User: The target is a ricin B lectin domain-containing protein from Suillus, possibly just one domain of it: MSGFCGRVTNVKYYDVPLTVDDGGDEWTGIYRWDEPTQTHLMAVKNNAAADTYLAWDDDMMAGTSDREYWWNLFTTQGKMAFRVPNKPGSTEGFYTLHMEADLSIILKYQVGDPTDAQLWTVLDE

The starting binder is a nanobody, numbered sequentially along its chain: QVQLQESGGGLVQAGGSLRLSCAVSGSYSNPVYMGWYRQAPGKQREFVASITLTGLIYYRDSVKGRFTISRDNAKNTVYLQMNSLKPEDTAVYYCNARVRYSSNSTVVKRYWGQGTQVTVSS

This is the structural model for those sequences.
Amino acid sequence: MSGFCGRVTNVKYYDVPLTVDDGGDEWTGIYRWDEPTQTHLMAVKNNAAADTYLAWDDDMMAGTSDREYWWNLFTTQGKMAFRVPNKPGSTEGFYTLHMEADLSIILKYQVGDPTDAQLWTVLDE
Amino acid sequence: QVQLQESGGGLVQAGGSLRLSCAVSGSYSNPVYMGWYRQAPGKQREFVASITLTGLIYYRDSVKGRFTISRDNAKNTVYLQMNSLKPEDTAVYYCNARVRYSSNSTVVKRYWGQGTQVTVSS
Repeated sequence: MSGFCGRVTNVKYYDVPLTVDDGGDEWTGIYRWDEPTQTHLMAVKNNAAADTYLAWDDDMMAGTSDREYWWNLFTTQGKMAFRVPNKPGSTEGFYTLHMEADLSIILKYQVGDPTDAQLWTVLDE
Repeated sequence: QVQLQESGGGLVQAGGSLRLSCAVSGSYSNPVYMGWYRQAPGKQREFVASITLTGLIYYRDSVKGRFTISRDNAKNTVYLQMNSLKPEDTAVYYCNARVRYSSNSTVVKRYWGQGTQVTVSS
């Protein structure tokens, strides 16, 4: 997997892309292989807002950070999931970026493969 | 403008009860998330309880079974019923909500109340 640049949409709820109030809907994915943990990582930067990275808050909802935040990256068939392992190096359960029907985005605990509400794709430019 | 107004704090004896309320005004729609945090002097702010618009409820382990969170969507108000209060529950309690001020955002902005003091005497 390499990086990306574009709008990011949820596979299940695709009408409204990933969007920050006052920022925008254009993002850059920065891919990284992490040798110590043998994992694929991605930082997701908002292209319009300075120093704004997709992250999560202690209320278990999507938020932003003013520093790079490295998601555990899962990929399948050109789709992505952005995950936080429940323990360092875990391959079992992950808190996974999940979109609800009301368009809110949360971290939801997931065992096994991500659901369609937890998969994201880049709209071509 | 989005505003959060807390009420219901005070001084109570150990074993007693309080009910906190937080009303959200100025929002485009019902808050997608409402919750309570607390901060004791010299400590980091900590999560207490939350409730989402879809009905998911979470509690900090130390309050589970003693505290109950609920929301009234007609009033955009969240409640925290605190029973069997202990001196270690003493803190400033902050209301928190995630509220869209437009229909376009999917990473929803987080708003905080001013806090309400809860003091539990032994």

Where does it sit?

Reply: The site spans the target's Val16 to Gly23 loop, an acidic patch at Asp57 to Asp59, the adjoining Met60 to Ala62, and Met99 to Lys108. The nanobody's CDR3 makes most of the starting contacts. All the structures and binding outcomes here are computed predictions, not measurements.

User: What do L56T, R98K and S103P do together?

Reply: In CDR3, Arg98 forms salt bridges with target Asp57 and Asp59, lies against Met61 and hydrogen-bonds to Ala62's backbone. CDR2's Leu56 grazes target Ile106, while binder Ser103 has no lasting contact. The variant ranks far worse, with no reliable pose. Lysine keeps the charge but may not reproduce arginine's hydrogen bonds.

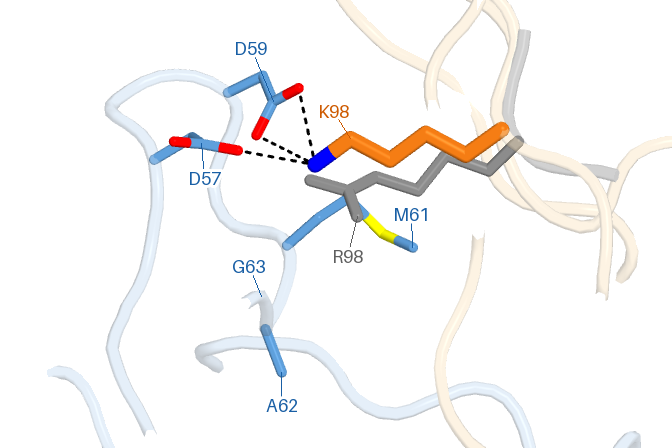
R98K is shown with the old side chain gray, the new one orange, and target residues including Asp57, Asp59 and Met61 blue. Dashes in these pictures mark polar contacts in a single prediction; the description keeps to bonds found in a majority of the models.

User: And N104G with T106L?

Reply: Both are in CDR3. Asn104 brushes target Val16 and Thr19. Thr106 rests against target Val16, Met99 and Ile105 and hydrogen-bonds to the Pro17 and Thr19 backbone. Predicted affinity decreases sharply, and the binder's placement is uncertain. Losing threonine's hydroxyl may weaken the hold on that loop.

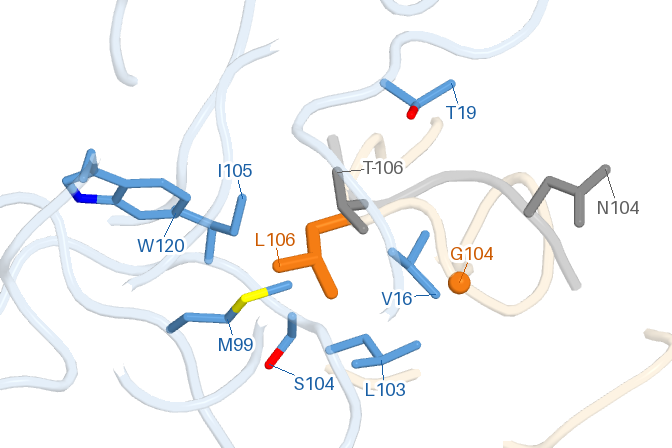
T106L and N104G are overlaid on the earlier pose near target Val16, Thr19 and Ile105.

User: What if T106L comes with T54S?

Reply: CDR2's Thr54 only skims target Glu100, and Thr106 holds the Thr19 loop. This pair is predicted to bind much worse, without a dependable pose. Suspicion falls on the recurring leucine.

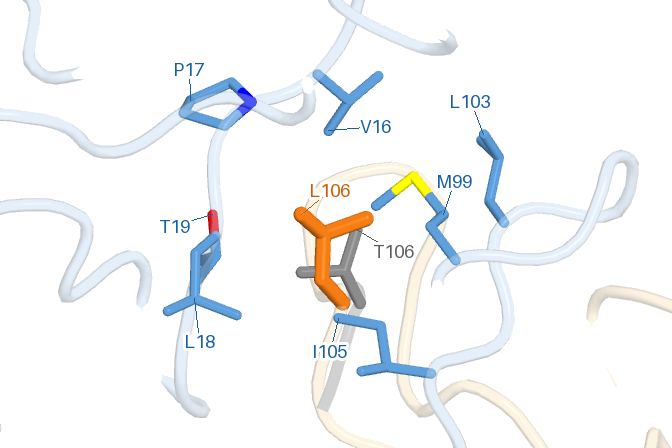
T106L appears beside target Pro17, Thr19 and Ile105.

User: How about L53H, S105E and R110N?

Reply: CDR2's Leu53 leans on target Asp102. In CDR3, Ser105 hydrogen-bonds to target Asp21, and Arg110 forms salt bridges with Asp58 and Asp59. The variant ranks far worse and has no convincing placement. Removing a positive charge and adding a negative one probably suits this acidic surface poorly.

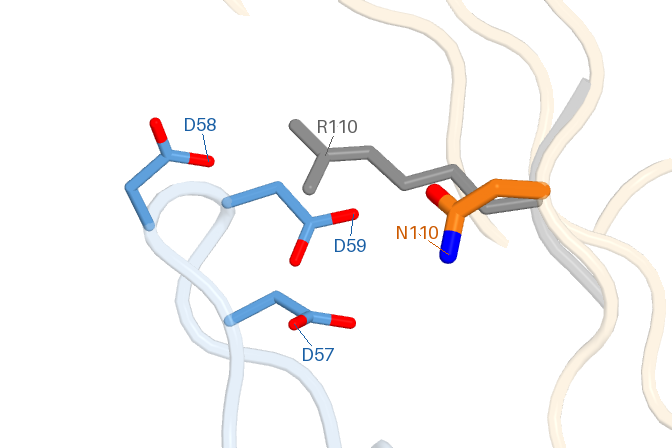
R110N is overlaid on the earlier pose by target Asp57, Asp58 and Asp59.

User: What happens with R98Y, N104L and T106I?

Reply: Arg98 pairs with the target's acidic patch, while Asn104 and Thr106 meet its Thr19 loop. Predicted affinity decreases steeply, leaving no trustworthy pose. Making both contact areas more hydrophobic may sacrifice too much polar bonding.

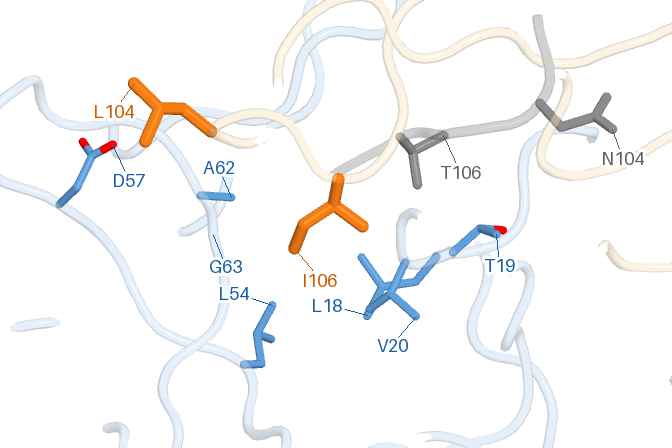
T106I and N104L are shown near target Leu18, Thr19 and Val20.

User: And T52K plus T106L?

Reply: CDR2's Thr52 has no consistent partner, whereas Thr106 bonds to the target's Thr19 loop. Binding is predicted to be much worse, and the pose is unresolved. The shared leucine is again the likelier cause.

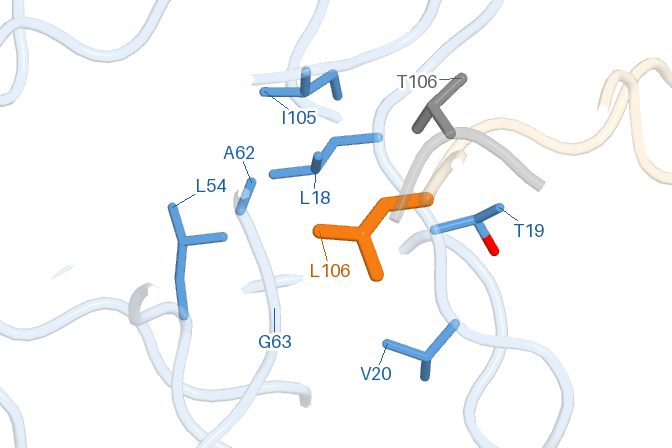
T106L is drawn with target Leu18, Thr19 and Ala62.

User: What about Y33S and V107S?

Reply: CDR1's Tyr33 lies against target Asp59 and Met61. CDR3's Val107 touches target Thr19 and Gly63 and shares a backbone hydrogen bond with Thr19. Predicted affinity increases greatly, and this variant becomes the incumbent.

Ser33 keeps the Met61 contact. Ser107 hydrogen-bonds to target Thr19's side chain and the backbone of Thr19, Val20 and Asp21. Binder Ser105 and Thr106 also gain bonds to Thr19, although some bonds elsewhere disappear. A small hydroxyl-bearing residue seems to suit this loop's exposed backbone, but the two replacements share the credit.

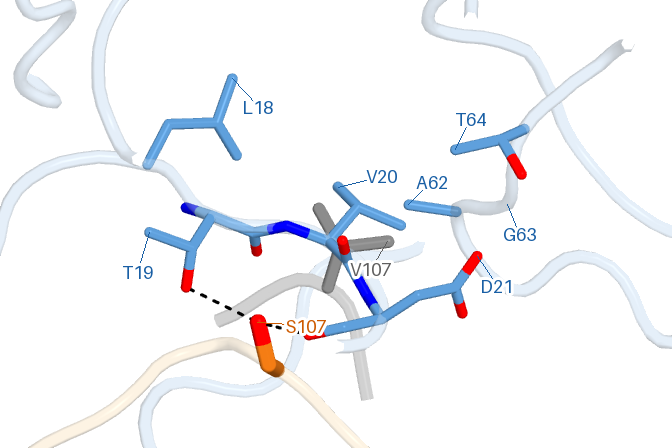
V107S is shown against target Thr19, Val20 and Asp21.

User: From there, what do S33N and R110E do?

Reply: Ser33 touches target Met61, and Arg110 now forms its salt bridge with Asp59. The variant ranks far below the incumbent, with no credible pose. Glutamate would face a like charge, so repulsion is plausible.

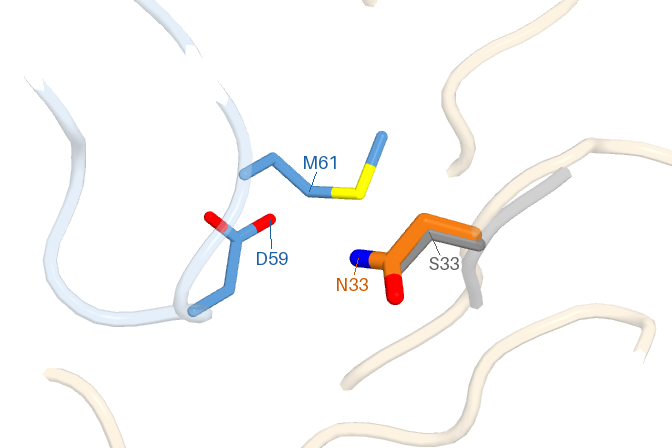
S33N is overlaid on the earlier pose beside target Asp59 and Met61.

User: And S103P, N104G and T106L together?

Reply: Binder Ser103 and Asn104 graze target Leu103, with Asn104 also brushing Val16. Thr106 hydrogen-bonds to target Thr19 and touches Leu103 and Ile105. This combination is predicted to bind worse.

Pro103 meets target Leu103, and Gly104 makes backbone bonds with Thr19 and Leu103. Leu106 nestles among target Leu18, Val20, Trp27, Leu54 and Ala62, keeping a backbone bond to Thr19. However, the bonds to Thr19 from binder Ser105, Ser107 and the old threonine hydroxyl vanish. The added packing apparently cannot repay them.

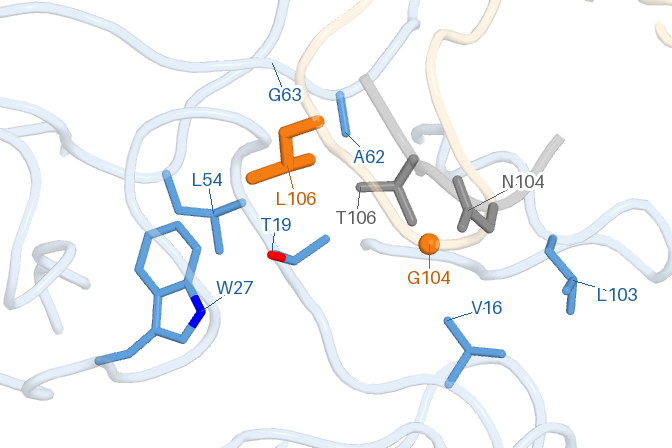
T106L and N104G appear near target Thr19, Trp27 and Leu103, with the old binder laid onto the new pose.

User: How does T54S fare with L56T?

Reply: Thr54 now touches and hydrogen-bonds to target Glu100, while Leu56 hardly reaches target Ile106. The variant ranks better, so both replacements carry forward. Ser54 retains the Glu100 bond and Thr56 settles against Ile106. Binder Val32 gains contact with target Asp102, and Ser107 bonds to Asp22's backbone. Smaller CDR2 side chains may allow closer seating. Each also appeared in an earlier losing variant, which points toward their companions there.

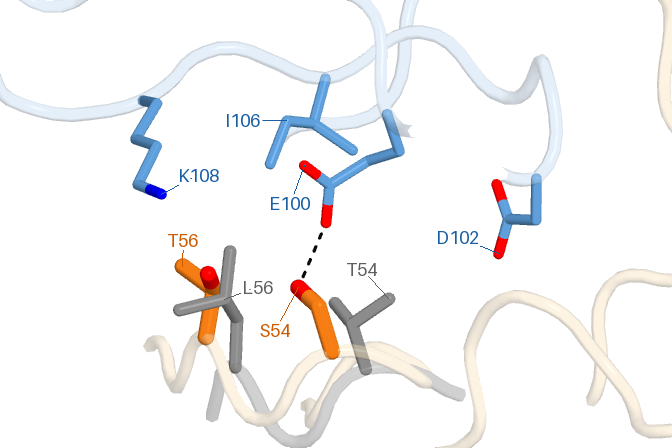
T54S and L56T are shown with target Glu100 and Ile106.

User: What about T52K, R98N and S103P?

Reply: Thr52 lightly touches target Glu100 and Ile106. Arg98 forms salt bridges with target Asp57 and Asp59 and contacts Met61. Binder Ser103 skims target Leu103. Predicted affinity increases, making this the incumbent.

Lys52 hydrogen-bonds to target Asp59's backbone and lies along Met61 and Ile106. Asn98 hydrogen-bonds to Asp59, Pro103 still only skims Leu103, and framework Tyr37 lets go of target Asp58. Lysine may supply charge and packing that arginine gives up, though no replacement is isolated. Arg98 is therefore dispensable in this setting.

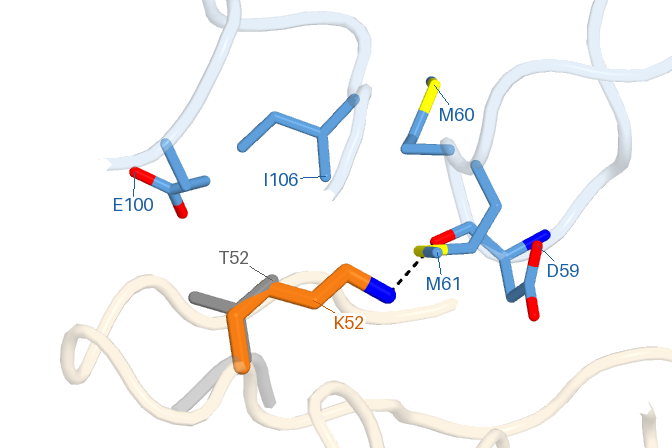
T52K is drawn beside target Asp59, Met61 and Ile106.

User: And S33L with K52L?

Reply: Both original residues contact target Met61, and Lys52 also reaches Ile106 and Asp59's backbone. The pair ranks far worse, with no reliable placement. Leucine cannot make lysine's side-chain hydrogen bond, and extra bulk at binder position 33 may crowd Met61.

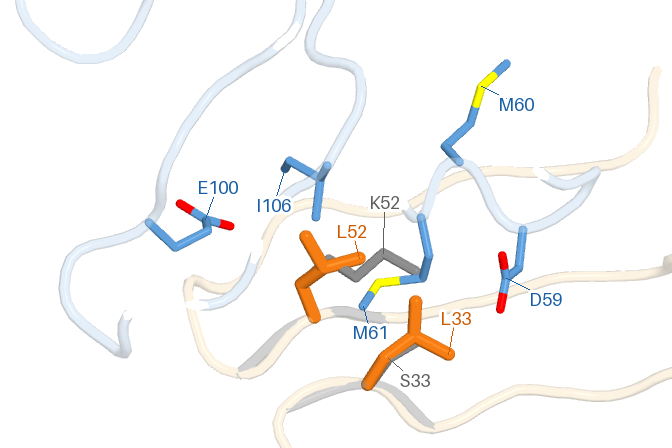
K52L and S33L are overlaid on the earlier pose near target Asp59 and Met61.

User: What of S33D and L53K?

Reply: Ser33 sits against target Met61, and Leu53 against target Asp102. Predicted affinity decreases greatly, and no clear pose emerges. Lysine might complement Asp102, but the new aspartate near target Asp59 could be repelled.

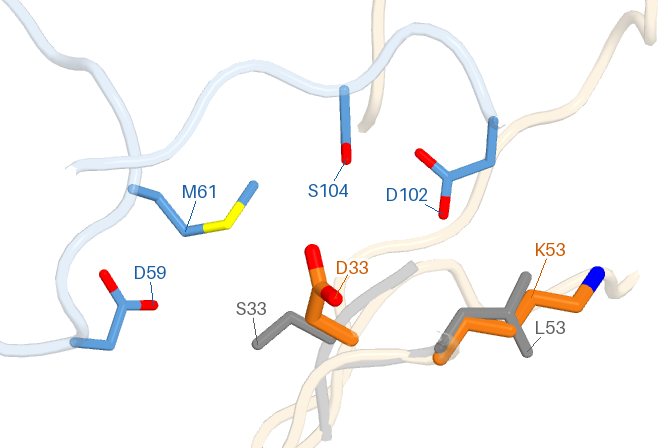
S33D and L53K are overlaid on the earlier pose by target Asp59, Met61 and Asp102.

User: How do Y101L and T106L compare?

Reply: CDR3's Tyr101 rests on target Asp22, while Thr106 bonds to target Thr19 and touches Ile105. The variant is predicted to bind far worse. Leu101 merely brushes target Asp21. Leu106 reaches target Leu18, Trp27, Leu54 and Ala62, but the threonine hydroxyl is gone and Ser107 loses its bond to Thr19's backbone. Again, hydrophobic contact seems a poor trade for that network.

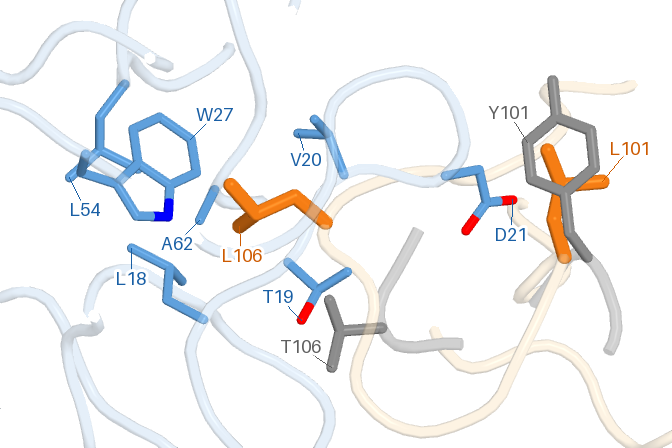
T106L and Y101L appear near target Thr19, Asp21 and Trp27, with the old binder laid onto the new pose.

User: And Y58L, S105A and T106Y?

Reply: CDR2's Tyr58 lies against target Met60 and hydrogen-bonds to Leu107's backbone. Ser105 grazes target Val16 and Thr19, and Thr106 bonds to Thr19. This variant ranks much worse, its pose uncertain. Leucine cannot keep the Tyr58 hydroxyl bond, and tyrosine probably cannot mimic Thr106's compact geometry.

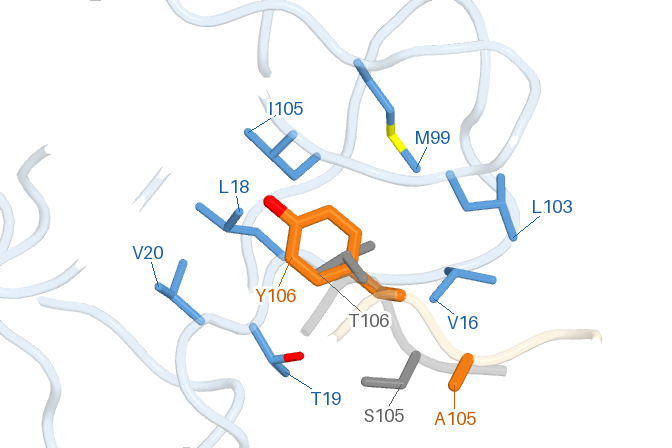
T106Y and S105A are overlaid on the earlier pose near target Val16, Thr19 and Ile105.

User: What about S33E, Y58G and S107T?

Reply: Ser33 contacts target Met61, Tyr58 holds target Met60 and Leu107, and Ser107 bonds along the target backbone from Thr19 to Asp22. Predicted affinity decreases sharply, with no dependable pose. Added negative charge, the missing ring or threonine's extra methyl could each contribute.

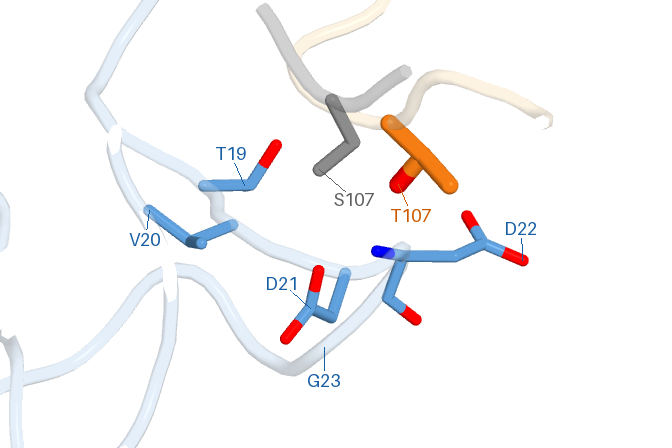
S107T is overlaid on the earlier pose along target Thr19 to Gly23.

User: And S50R, Y58H and T106A?

Reply: CDR2's Ser50 hydrogen-bonds to target Asp59's backbone. Tyr58 meets target Met60 and Leu107, and Thr106 bonds to target Thr19. The variant is predicted to bind much worse and cannot be placed convincingly. Arginine may be too large, histidine too short, and alanine lacks the hydroxyl, but their effects cannot be separated.

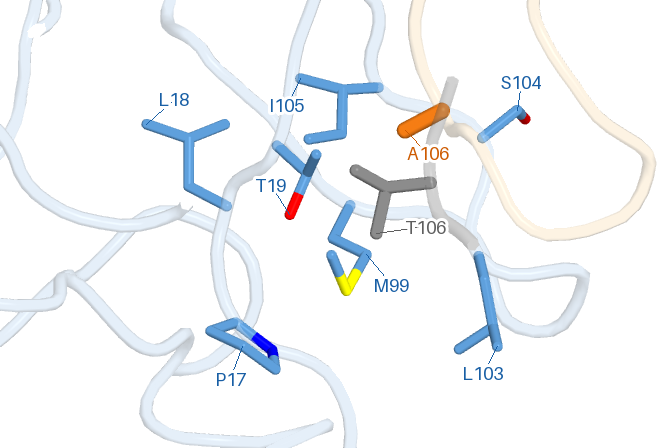
T106A is shown beside target Thr19, Met99 and Ile105.

User: Which design is best overall?

Reply: The incumbent carrying Y33S, T52K, T54S, L56T, R98N, S103P and V107S ranks far better than the start, with a confidently modelled interface.

Its sequence is: QVQLQESGGGLVQAGGSLRLSCAVSGSYSNPVSMGWYRQAPGKQREFVASIKLSGTIYYRDSVKGRFTISRDNAKNTVYLQMNSLKPEDTAVYYCNANVRYSPNSTSVKRYWGQGTQVTVSS

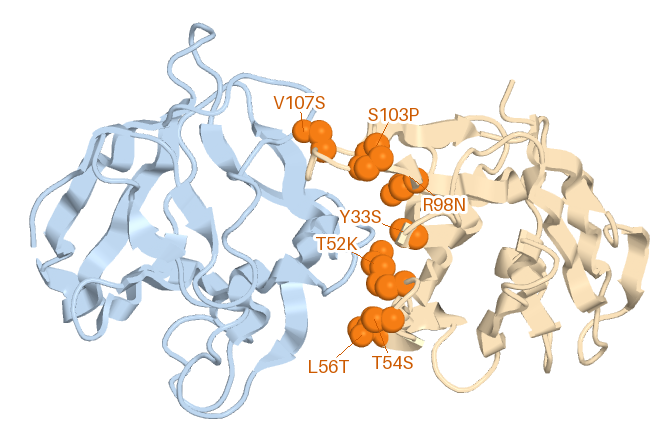
The final complex shows the target in pale blue, the binder in pale orange and the changed side chains as orange spheres.

User: So what does this target want from a binder?

Reply: The predictions favor small hydroxyl-bearing residues against the target's Thr19 to Asp22 loop, namely binder Thr106 and Ser107, with Tyr101 resting on Asp22. At the acidic patch, they favor positive charge and hydrogen-bond donors from binder Arg110, Lys52, Asn98 and Ser50.

Target Met61 appears to suit a small Ser33 alongside Lys52's long chain, while Met60 and Leu107 engage the ring and hydroxyl of binder Tyr58. Compact Ser54 and Thr56 suit the area around target Glu100 and Ile106, and binder Val32, Leu53 and Arg100 hold target Asp102.

The predictions argue against acidic residues facing the aspartates, enlarging Ser33, replacing Tyr58, and above all trading Thr106 for a hydrophobic residue, even one that makes more contact. Since every variant combines replacements, each single-position preference remains an inference.